# Mutating a nanobody against a bacterial HEPN domain-containing protein

The target is a bacterial HEPN domain-containing protein: MDLNDLQNKGFIKPFKASTSQIRDRLNLAKRDIKTAKRLLGSDTDWAFSIAYNAVLQAARALMFAKGYRPATGEGQHIAAVRFAEVILGKELGDEIYIFDKMRSKRHRIIYDVSGSVSSQETKSAFEFAVRFVEIVEKNLSAE

The starting nanobody, numbered sequentially along its chain: DVQLQASGGGSVQAGGSLRLSCVASQNVSDFSYVGWYRQVPGSQRERVALIYNTYTPYAGSVEGRFTISRDNAKNSIYLQMNNLKPEDSAVYYCRAFNLRVYWGQGTQVTVSS

Folding the sequences together gives this model.
Amino acid sequence: MDLNDLQNKGFIKPFKASTSQIRDRLNLAKRDIKTAKRLLGSDTDWAFSIAYNAVLQAARALMFAKGYRPATGEGQHIAAVRFAEVILGKELGDEIYIFDKMRSKRHRIIYDVSGSVSSQETKSAFEFAVRFVEIVEKNLSAE
Amino acid sequence: DVQLQASGGGSVQAGGSLRLSCVASQNVSDFSYVGWYRQVPGSQRERVALIYNTYTPYAGSVEGRFTISRDNAKNSIYLQMNNLKPEDSAVYYCRAFNLRVYWGQGTQVTVSS
């Protein structure tokens, strides 16, 4: 699957992002990482949700940098996963797998009655968010 | 710092079994994720199995034959490999992550017809 396939399937569409729009997404990701860190010991569901948002914002920064955006608001989370898979997945398949599992868990937290997240799951999500933001920053710097 | 020591490789005939072990210098429960990878000369490393929280994905070519596990009391990560095939011949590496990625040294698995 390549970027043309994602566009033809309605996941992404062309978008000319400014340098500041890309940087703002990465800055939001870094702020969310700090917030999630503070919440690790007090509200595990919220800390998990914030860590996931950092991953999502970094993935959107990657999408913007490559000249795309999500085609719909409804599909924006899965579009971010699929886009990251095309760009990073050849070498970083575990990271893409984890991103998709976090997306699914975040969805259950919002829409299910017992979206409890253990302290260990939340710590894992936080540590992954730090790594994923670094991966995206490295990818964008390699241009 | 964190050290991973992989062992258990060797030679075996097709249809045989091997158990790989990876001993960590710290509690394996402290890692956010752990896994086994393999590499054939001239190719990139590929994921064989991963443990992330309650999820344990496998490569399609090994699903149903290989089982990843961990034993927190022994600080160890295992790969049980059953019904081995010649195409499973590779150098196998364990990997772990807690903010930083750690790799074990490889252990050779050779499966003969």

All structures and outcomes here are computed rather than measured, with each effect judged by comparing predicted interfaces.

## Tyr55Lys and Pro57Met

The first mutant combines Tyr55Lys and Pro57Met in the nanobody's CDR2, and its predicted affinity is much lower than that of the starting design. Both original residues rest against target Tyr97, and binder Tyr55 also packs against target Lys101 and hydrogen bonds to Arg108. The mutant has no reliably predicted binding mode. Replacing an aromatic ring with a positive charge beside basic target residues is a plausible cause, but the effects of the two mutations cannot be separated. The starting design remains the current lead.

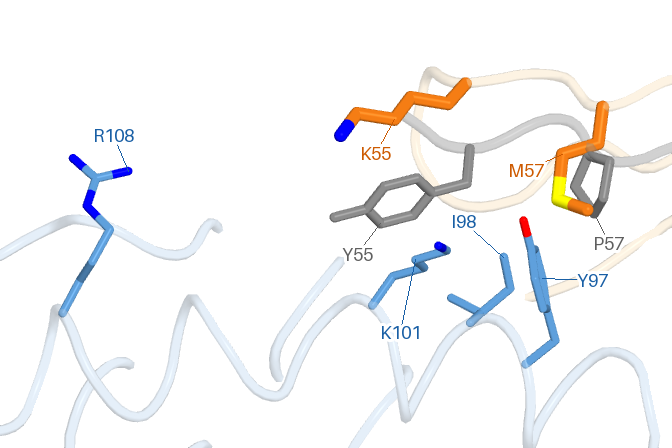
Tyr55Lys and Pro57Met, with old side chains in gray, new ones in orange, and target Tyr97, Ile98, Lys101 and Arg108 in blue. Only one of the repeated predictions is pictured each time, with dashes for its possible hydrogen bonds; a bond that most other predictions lack is treated as absent in the text.

## Ser32Leu

Ser32Leu, in CDR1, is predicted to be deleterious. The serine lies against target Ser124 and hydrogen bonds to Glu127. Leucine keeps the Ser124 contact and reaches target Phe128, but its side chain cannot form the hydrogen bond. Binder Leu99 also loses its packing against target Val130, which suggests that the extra bulk disturbs the neighboring fit. Serine is retained.

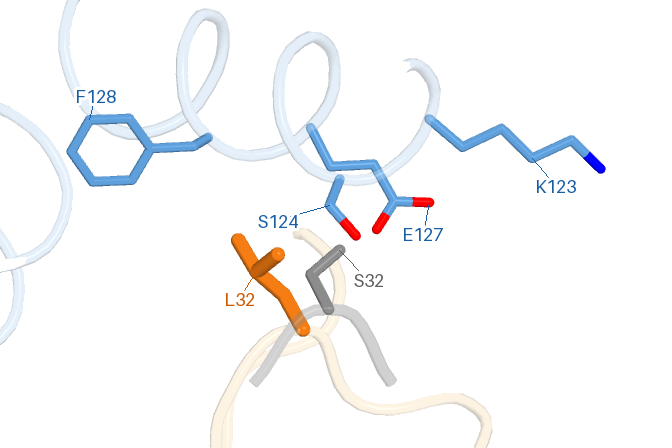
Ser32Leu beside target Lys123, Ser124, Glu127 and Phe128.

## Phe31Asn

With Phe31Asn, also in CDR1, predicted affinity is much lower. The phenylalanine only grazes target Gln120, yet the mutant cannot be placed on the target with confidence. Interface contacts do not explain this result, although the ring may be needed to support the loop's own shape. The mutation is discarded.

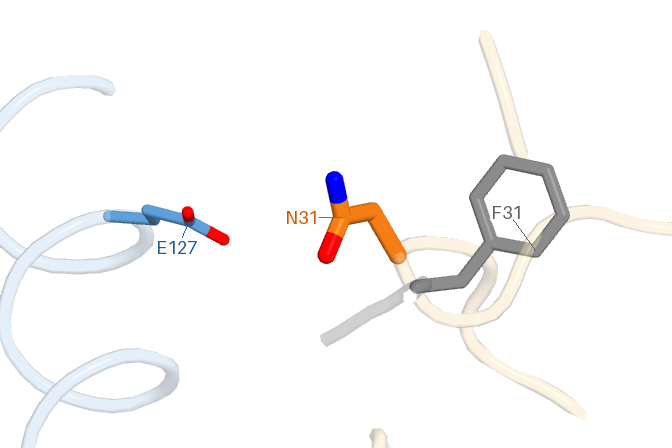
Phe31Asn shown with target Glu127.

## Asn53Leu

The CDR2 mutation Asn53Leu is predicted to be beneficial. Asparagine packs against target Glu121, whereas leucine covers both Gln120 and Glu121. Polar side chains such as these have hydrocarbon stems on which a nonpolar group can rest. That broader contact may outweigh the loss of packing between binder Ser32 and target Ser124. This mutant becomes the current lead.

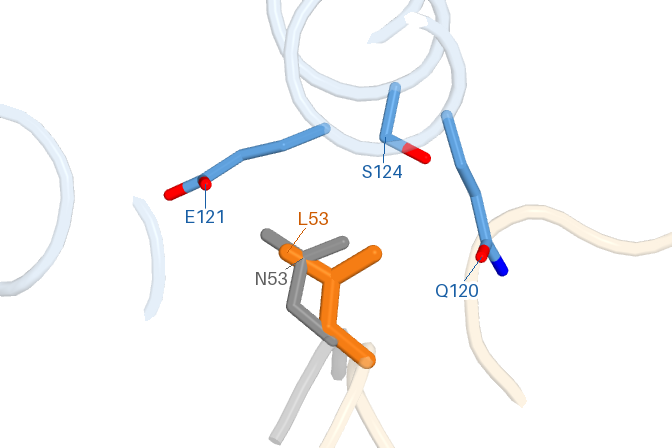
Asn53Leu with target Gln120, Glu121 and Ser124.

## Pro57Leu

Pro57Leu, in CDR2, lowers predicted affinity relative to the current lead. Leucine lies against target Tyr97, as proline does. Elsewhere, the backbone of binder Asp30 gains a hydrogen bond to target Lys123, and binder Ser32 again packs against target Ser124. These gains leave the decline unexplained, and they show that added contacts need not improve a design. The mutation is not kept.

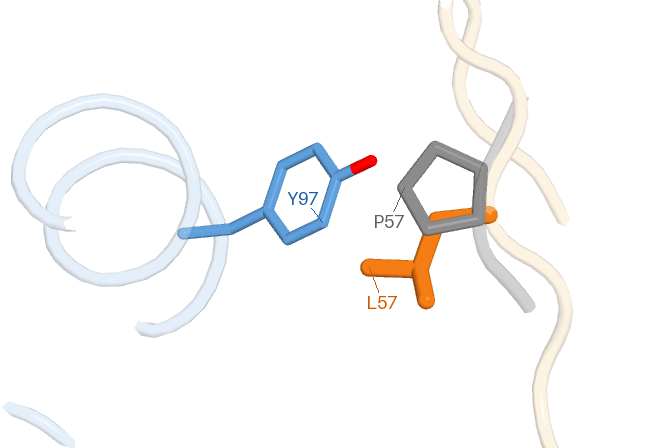
Pro57Leu next to target Tyr97.

## Tyr33Lys

In CDR1, Tyr33Lys is predicted to be strongly deleterious. The tyrosine packs against target Asp94 and Ile98 and hydrogen bonds to Glu95. Lysine might seem a natural partner for the acidic residues, but no convincing complex emerges for this mutant. A flexible, charged chain probably cannot replace a ring that covers nonpolar surface while holding a hydroxyl in position. Tyrosine stays.

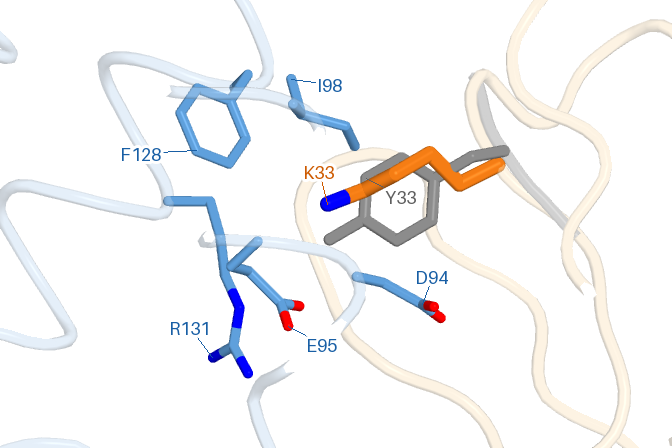
Tyr33Lys, laid onto the earlier design's pose, with target Asp94, Glu95, Ile98, Phe128 and Arg131.

## Pro57Trp

Pro57Trp gives higher predicted affinity. The partner of this CDR2 position is still target Tyr97, but the broad indole ring presumably offers it a better packing surface than proline or leucine does.

Other contacts adjust as well. Binder Tyr33 switches its hydrogen bond from target Glu95 to Asp94, binder Ser32 regains its packing against target Ser124, and framework Arg47 meets target Gly93. Meanwhile, target Glu127 loses its hydrogen bond with binder Ser32 and its contact with binder Phe97. The benefit may therefore involve more than the ring itself. Trp57 joins Leu53 in the current lead.

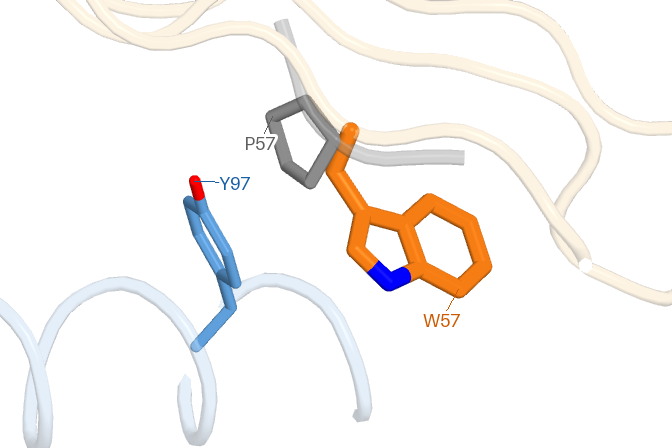
Pro57Trp next to target Tyr97.

## Ser32Leu and Thr56Trp

Pairing Ser32Leu in CDR1 with Thr56Trp in CDR2 makes predicted affinity much lower. In the current lead, the serine sits against target Ser124 and the threonine only brushes target Tyr97. The mutant's placement is too uncertain for new contacts to be read. Ser32Leu is unfavorable alone in the starting design and may contribute here, but the share due to tryptophan is unknown. Neither mutation is carried forward.

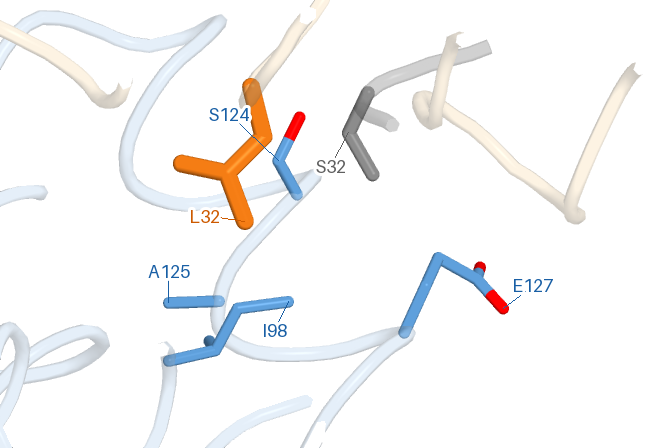
Ser32Leu with target Ile98, Ser124, Ala125 and Glu127.

## Trp57Val

Trp57Val is predicted to be highly deleterious. Valine still touches target Tyr97, but has far less surface to offer. Several contacts revert to the pattern seen with proline: binder Ser32 and Phe97 return to target Glu127, and binder Tyr33 bonds to target Glu95 instead of Asp94. Binder Arg47 also stops packing against target Gly93 and Asp94. Taken with the leucine result, this suggests that position 57 favors a large aromatic face over simple hydrophobicity. Tryptophan is retained.

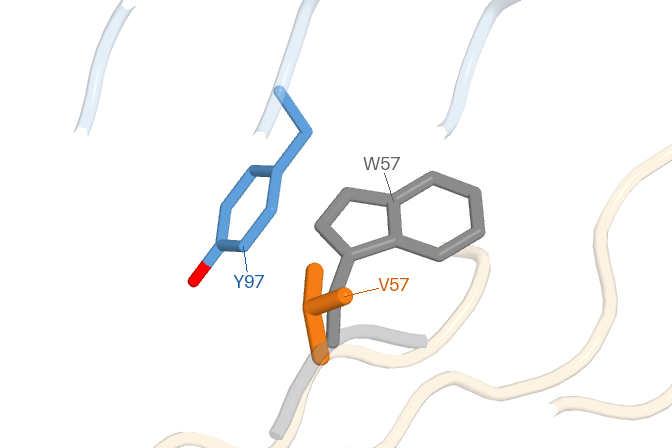
Trp57Val next to target Tyr97.

## Ser32Asn

For the CDR1 mutant Ser32Asn, predicted affinity is far lower. Asparagine preserves the contact with target Ser124 and adds a hydrogen bond to Glu127, while binder Tyr52 gains packing against target Tyr97. The contacts do not account for the loss. Since both nonpolar leucine and polar asparagine fare worse than serine, small size may be what matters here. The current lead is unchanged.

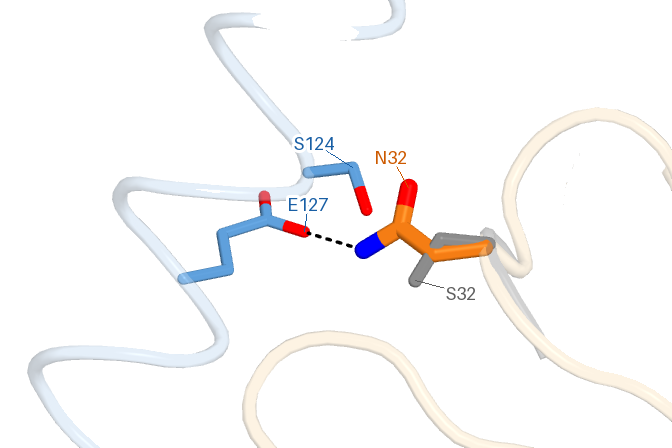
Ser32Asn beside target Ser124 and Glu127.

## Tyr55Asn

Tyr55Asn, in CDR2, brings a large drop in predicted affinity. The tyrosine lies against target Tyr97 and Lys101, which the shorter asparagine scarcely reaches. Binder Tyr52 picks up a contact with target Tyr97, evidently without making up the difference. This single mutation supports the inference that the ring at position 55 supplies important packing, and it is consistent with the earlier mutant containing Tyr55Lys. Tyrosine stays in place.

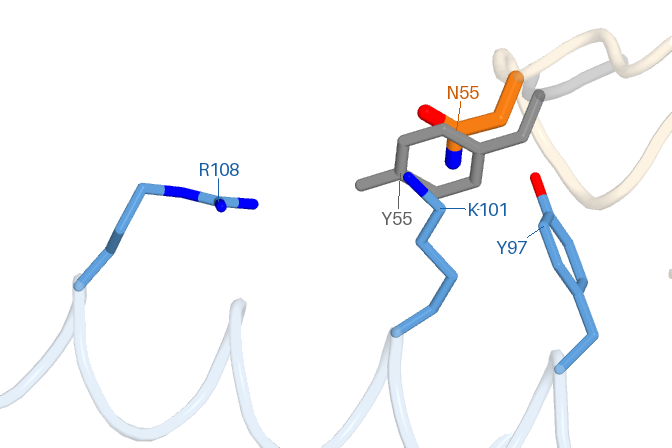
Tyr55Asn with target Tyr97, Lys101 and Arg108.

## Tyr52Trp and Thr54Glu

Together, the CDR2 mutations Tyr52Trp and Thr54Glu are predicted to be beneficial. Tryptophan keeps the tyrosine's contacts with target Ile98 and Lys101 and extends to Met102. Threonine has no consistent partner, whereas glutamate forms salt bridges with target Lys105 and Arg108, despite lying near the negatively charged Glu121.

Nearby, binder Leu53 trades target Gln120 for Lys105, and binder Tyr55 gains a hydrogen bond to target Arg108. Framework Arg47 also bonds to the backbone of target Gly93. Fuller nonpolar packing and complementary charge are both reasonable explanations, but neither mutation is tested alone. Both enter the current lead.

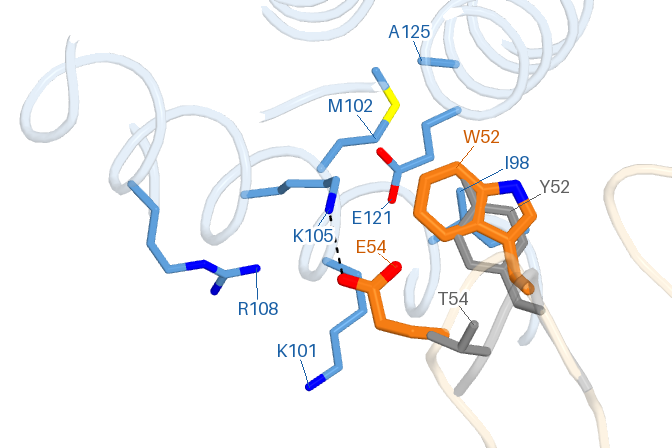
Tyr52Trp and Thr54Glu among target Ile98, Lys101, Met102, Lys105, Arg108 and Glu121.

## Thr56Ile

Thr56Ile, in CDR2, is predicted to be neutral. In the current lead, the threonine hydrogen bonds to target Tyr97 through its backbone, while isoleucine makes only a glancing contact there. The exchange has little net effect, suggesting that the threonine side chain contributes little to the interface. The mutation is not adopted.

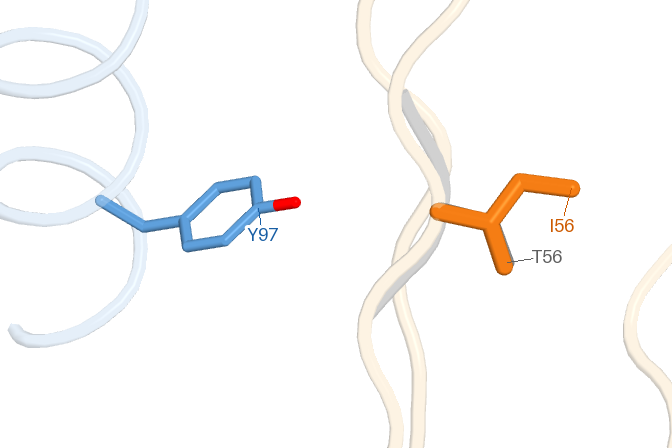
Thr56Ile next to target Tyr97.

## Phe97Val

With Phe97Val in the nanobody's CDR3, predicted affinity is higher. Phenylalanine contacts target Ile98, Phe128 and Arg131, and valine keeps only Arg131. Binder Tyr33 also loses its packing and hydrogen bond with target Asp94, and binder Val101 no longer rests against target Arg131.

In return, binder Ser32 forms hydrogen bonds with target Ser124 that involve the backbone and side chain of each residue. One interpretation is that removing bulk from CDR3 lets CDR1 settle more closely against the target helix. Val97 is carried forward in the current lead.

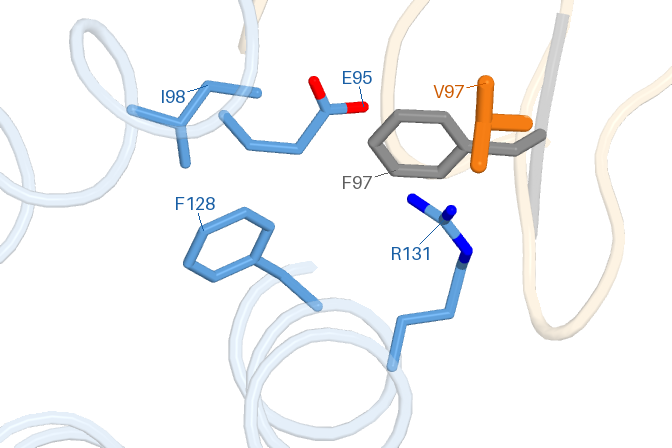
Phe97Val with target Glu95, Ile98, Phe128 and Arg131.

## Leu53Tyr

The CDR2 mutation Leu53Tyr is predicted to be deleterious. Leucine packs against target Lys105 and Glu121. Tyrosine keeps Glu121, exchanges Lys105 for Gln120, and hydrogen bonds to target Ser118. However, target Ser124 loses its hydrogen bond with binder Trp52 and part of its bonding with binder Ser32. The larger ring appears to gain its own contacts at the expense of more useful ones nearby. Leucine is retained.

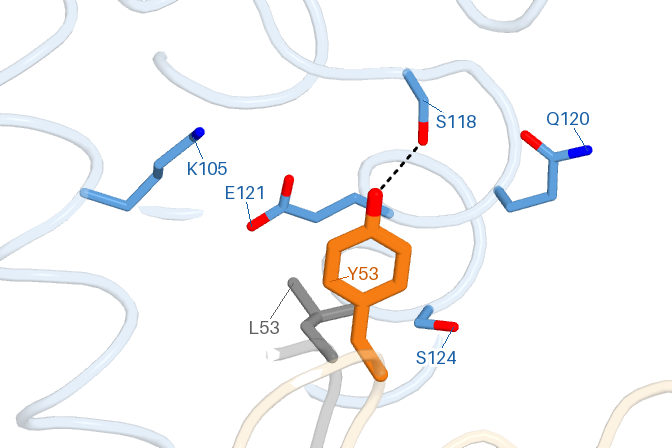
Leu53Tyr among target Lys105, Ser118, Gln120, Glu121 and Ser124.

## Thr56Met and Arg100Tyr

Combining Thr56Met in CDR2 with Arg100Tyr in CDR3 leaves predicted affinity about the same. Methionine preserves the backbone hydrogen bond to target Tyr97, and tyrosine, like arginine, only skims target Arg131. Both side chains seem peripheral, although opposing effects could cancel in a double mutant. The current lead stands.

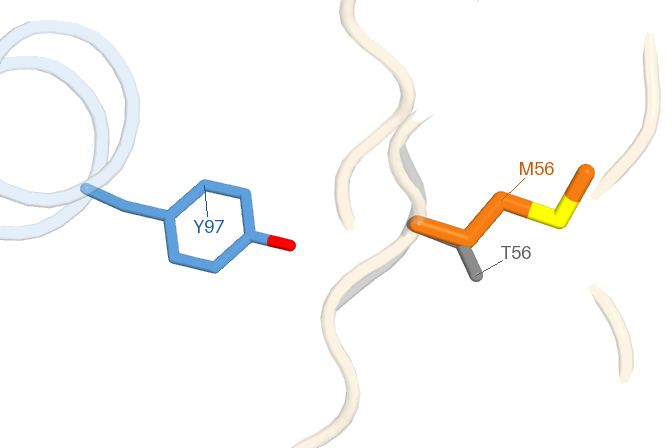
Thr56Met next to target Tyr97.

## Ser29Asn

In CDR1, Ser29Asn is predicted to be neutral. The serine's backbone hydrogen bond to target Gln120 gives way to a faint contact between asparagine and the same residue. That bond probably adds little, as is common where water can serve as an alternative partner. Serine is kept.

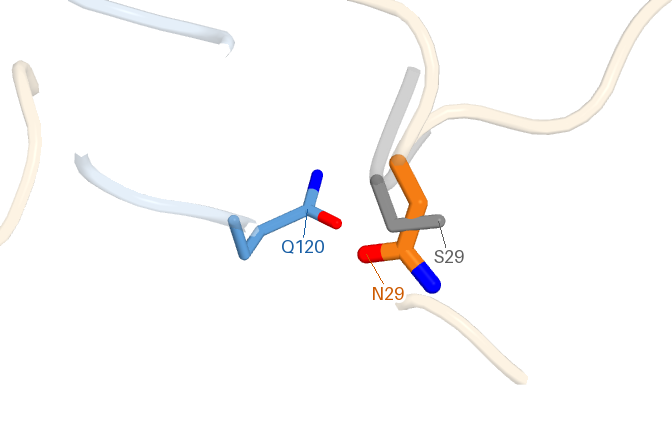
Ser29Asn beside target Gln120.

## Trp52Leu

Trp52Leu sharply lowers predicted affinity. In the current lead, this CDR2 tryptophan nestles among target Phe48, Ile98, Lys101, Met102 and Ala125, and hydrogen bonds to Ser124. With leucine, the prediction yields no dependable arrangement of the complex. Leucine is probably too small to span this site, and its side chain has no hydrogen bond donor, unlike both tryptophan and the original tyrosine. The mutation is discarded.

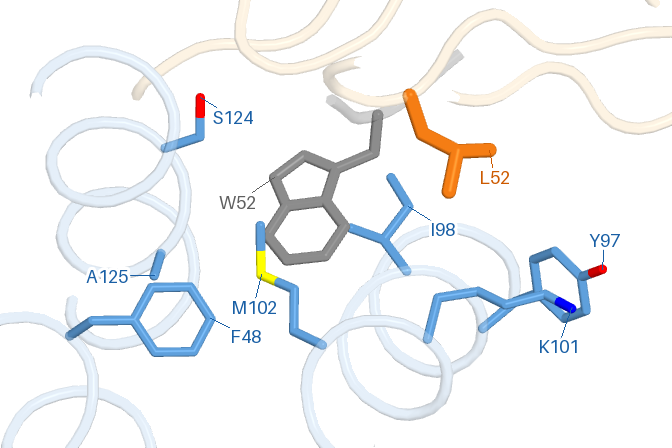
Trp52Leu among target Phe48, Ile98, Lys101, Met102, Ser124 and Ala125.

## The design with Tyr52Trp, Asn53Leu, Thr54Glu, Pro57Trp and Phe97Val

The best design overall carries these five mutations, and its predicted affinity is much higher than that of the starting nanobody. Its interface, which lies on helices of the target, is modelled with confidence.

Final sequence: DVQLQASGGGSVQAGGSLRLSCVASQNVSDFSYVGWYRQVPGSQRERVALIWLEYTWYAGSVEGRFTISRDNAKNSIYLQMNNLKPEDSAVYYCRAVNLRVYWGQGTQVTVSS

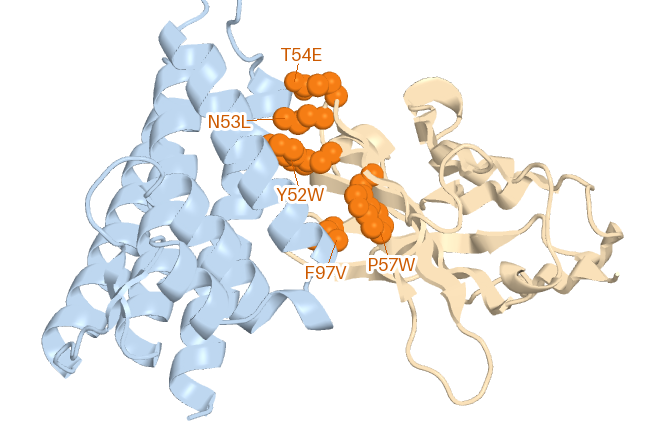
The whole final complex, with the target in pale blue, the binder in pale orange, and side chains that differ from the start as orange spheres.

## What this target wants from a binder

The predictions favor aromatic residues at the main packing sites. Binder Trp52 occupies the largely nonpolar patch around target Phe48, Ile98 and Met102, while binder Tyr55 and Trp57 rest against target Tyr97. Binder Tyr33 combines packing against target Ile98 and Phe128 with hydrogen bonds to Glu95 and Arg131.

Complementary charges flank this core in the modelled complex. Binder Arg47 pairs with target Asp94, and binder Arg95 with both Asp94 and Glu95. Binder Tyr37 and Leu50 also contact target Asp94, though none of these four positions is tested by mutation. Binder Glu54 meets target Lys105 and Arg108, with a predicted benefit seen only alongside Trp52.

Elsewhere on the binder, the predictions favor modest size: serine at 32, leucine at 53 and valine at 97, apparently because they allow close hydrogen bonding to target Ser124. The changes tried at binder positions 29, 56 and 100 offer no predicted gain. The predictions argue against enlarging Ser32, placing tyrosine at 53, and replacing the rings at 33, 52, 55 or 57 with nonaromatic side chains. They also favor keeping binder Phe31, even though it hardly meets the target.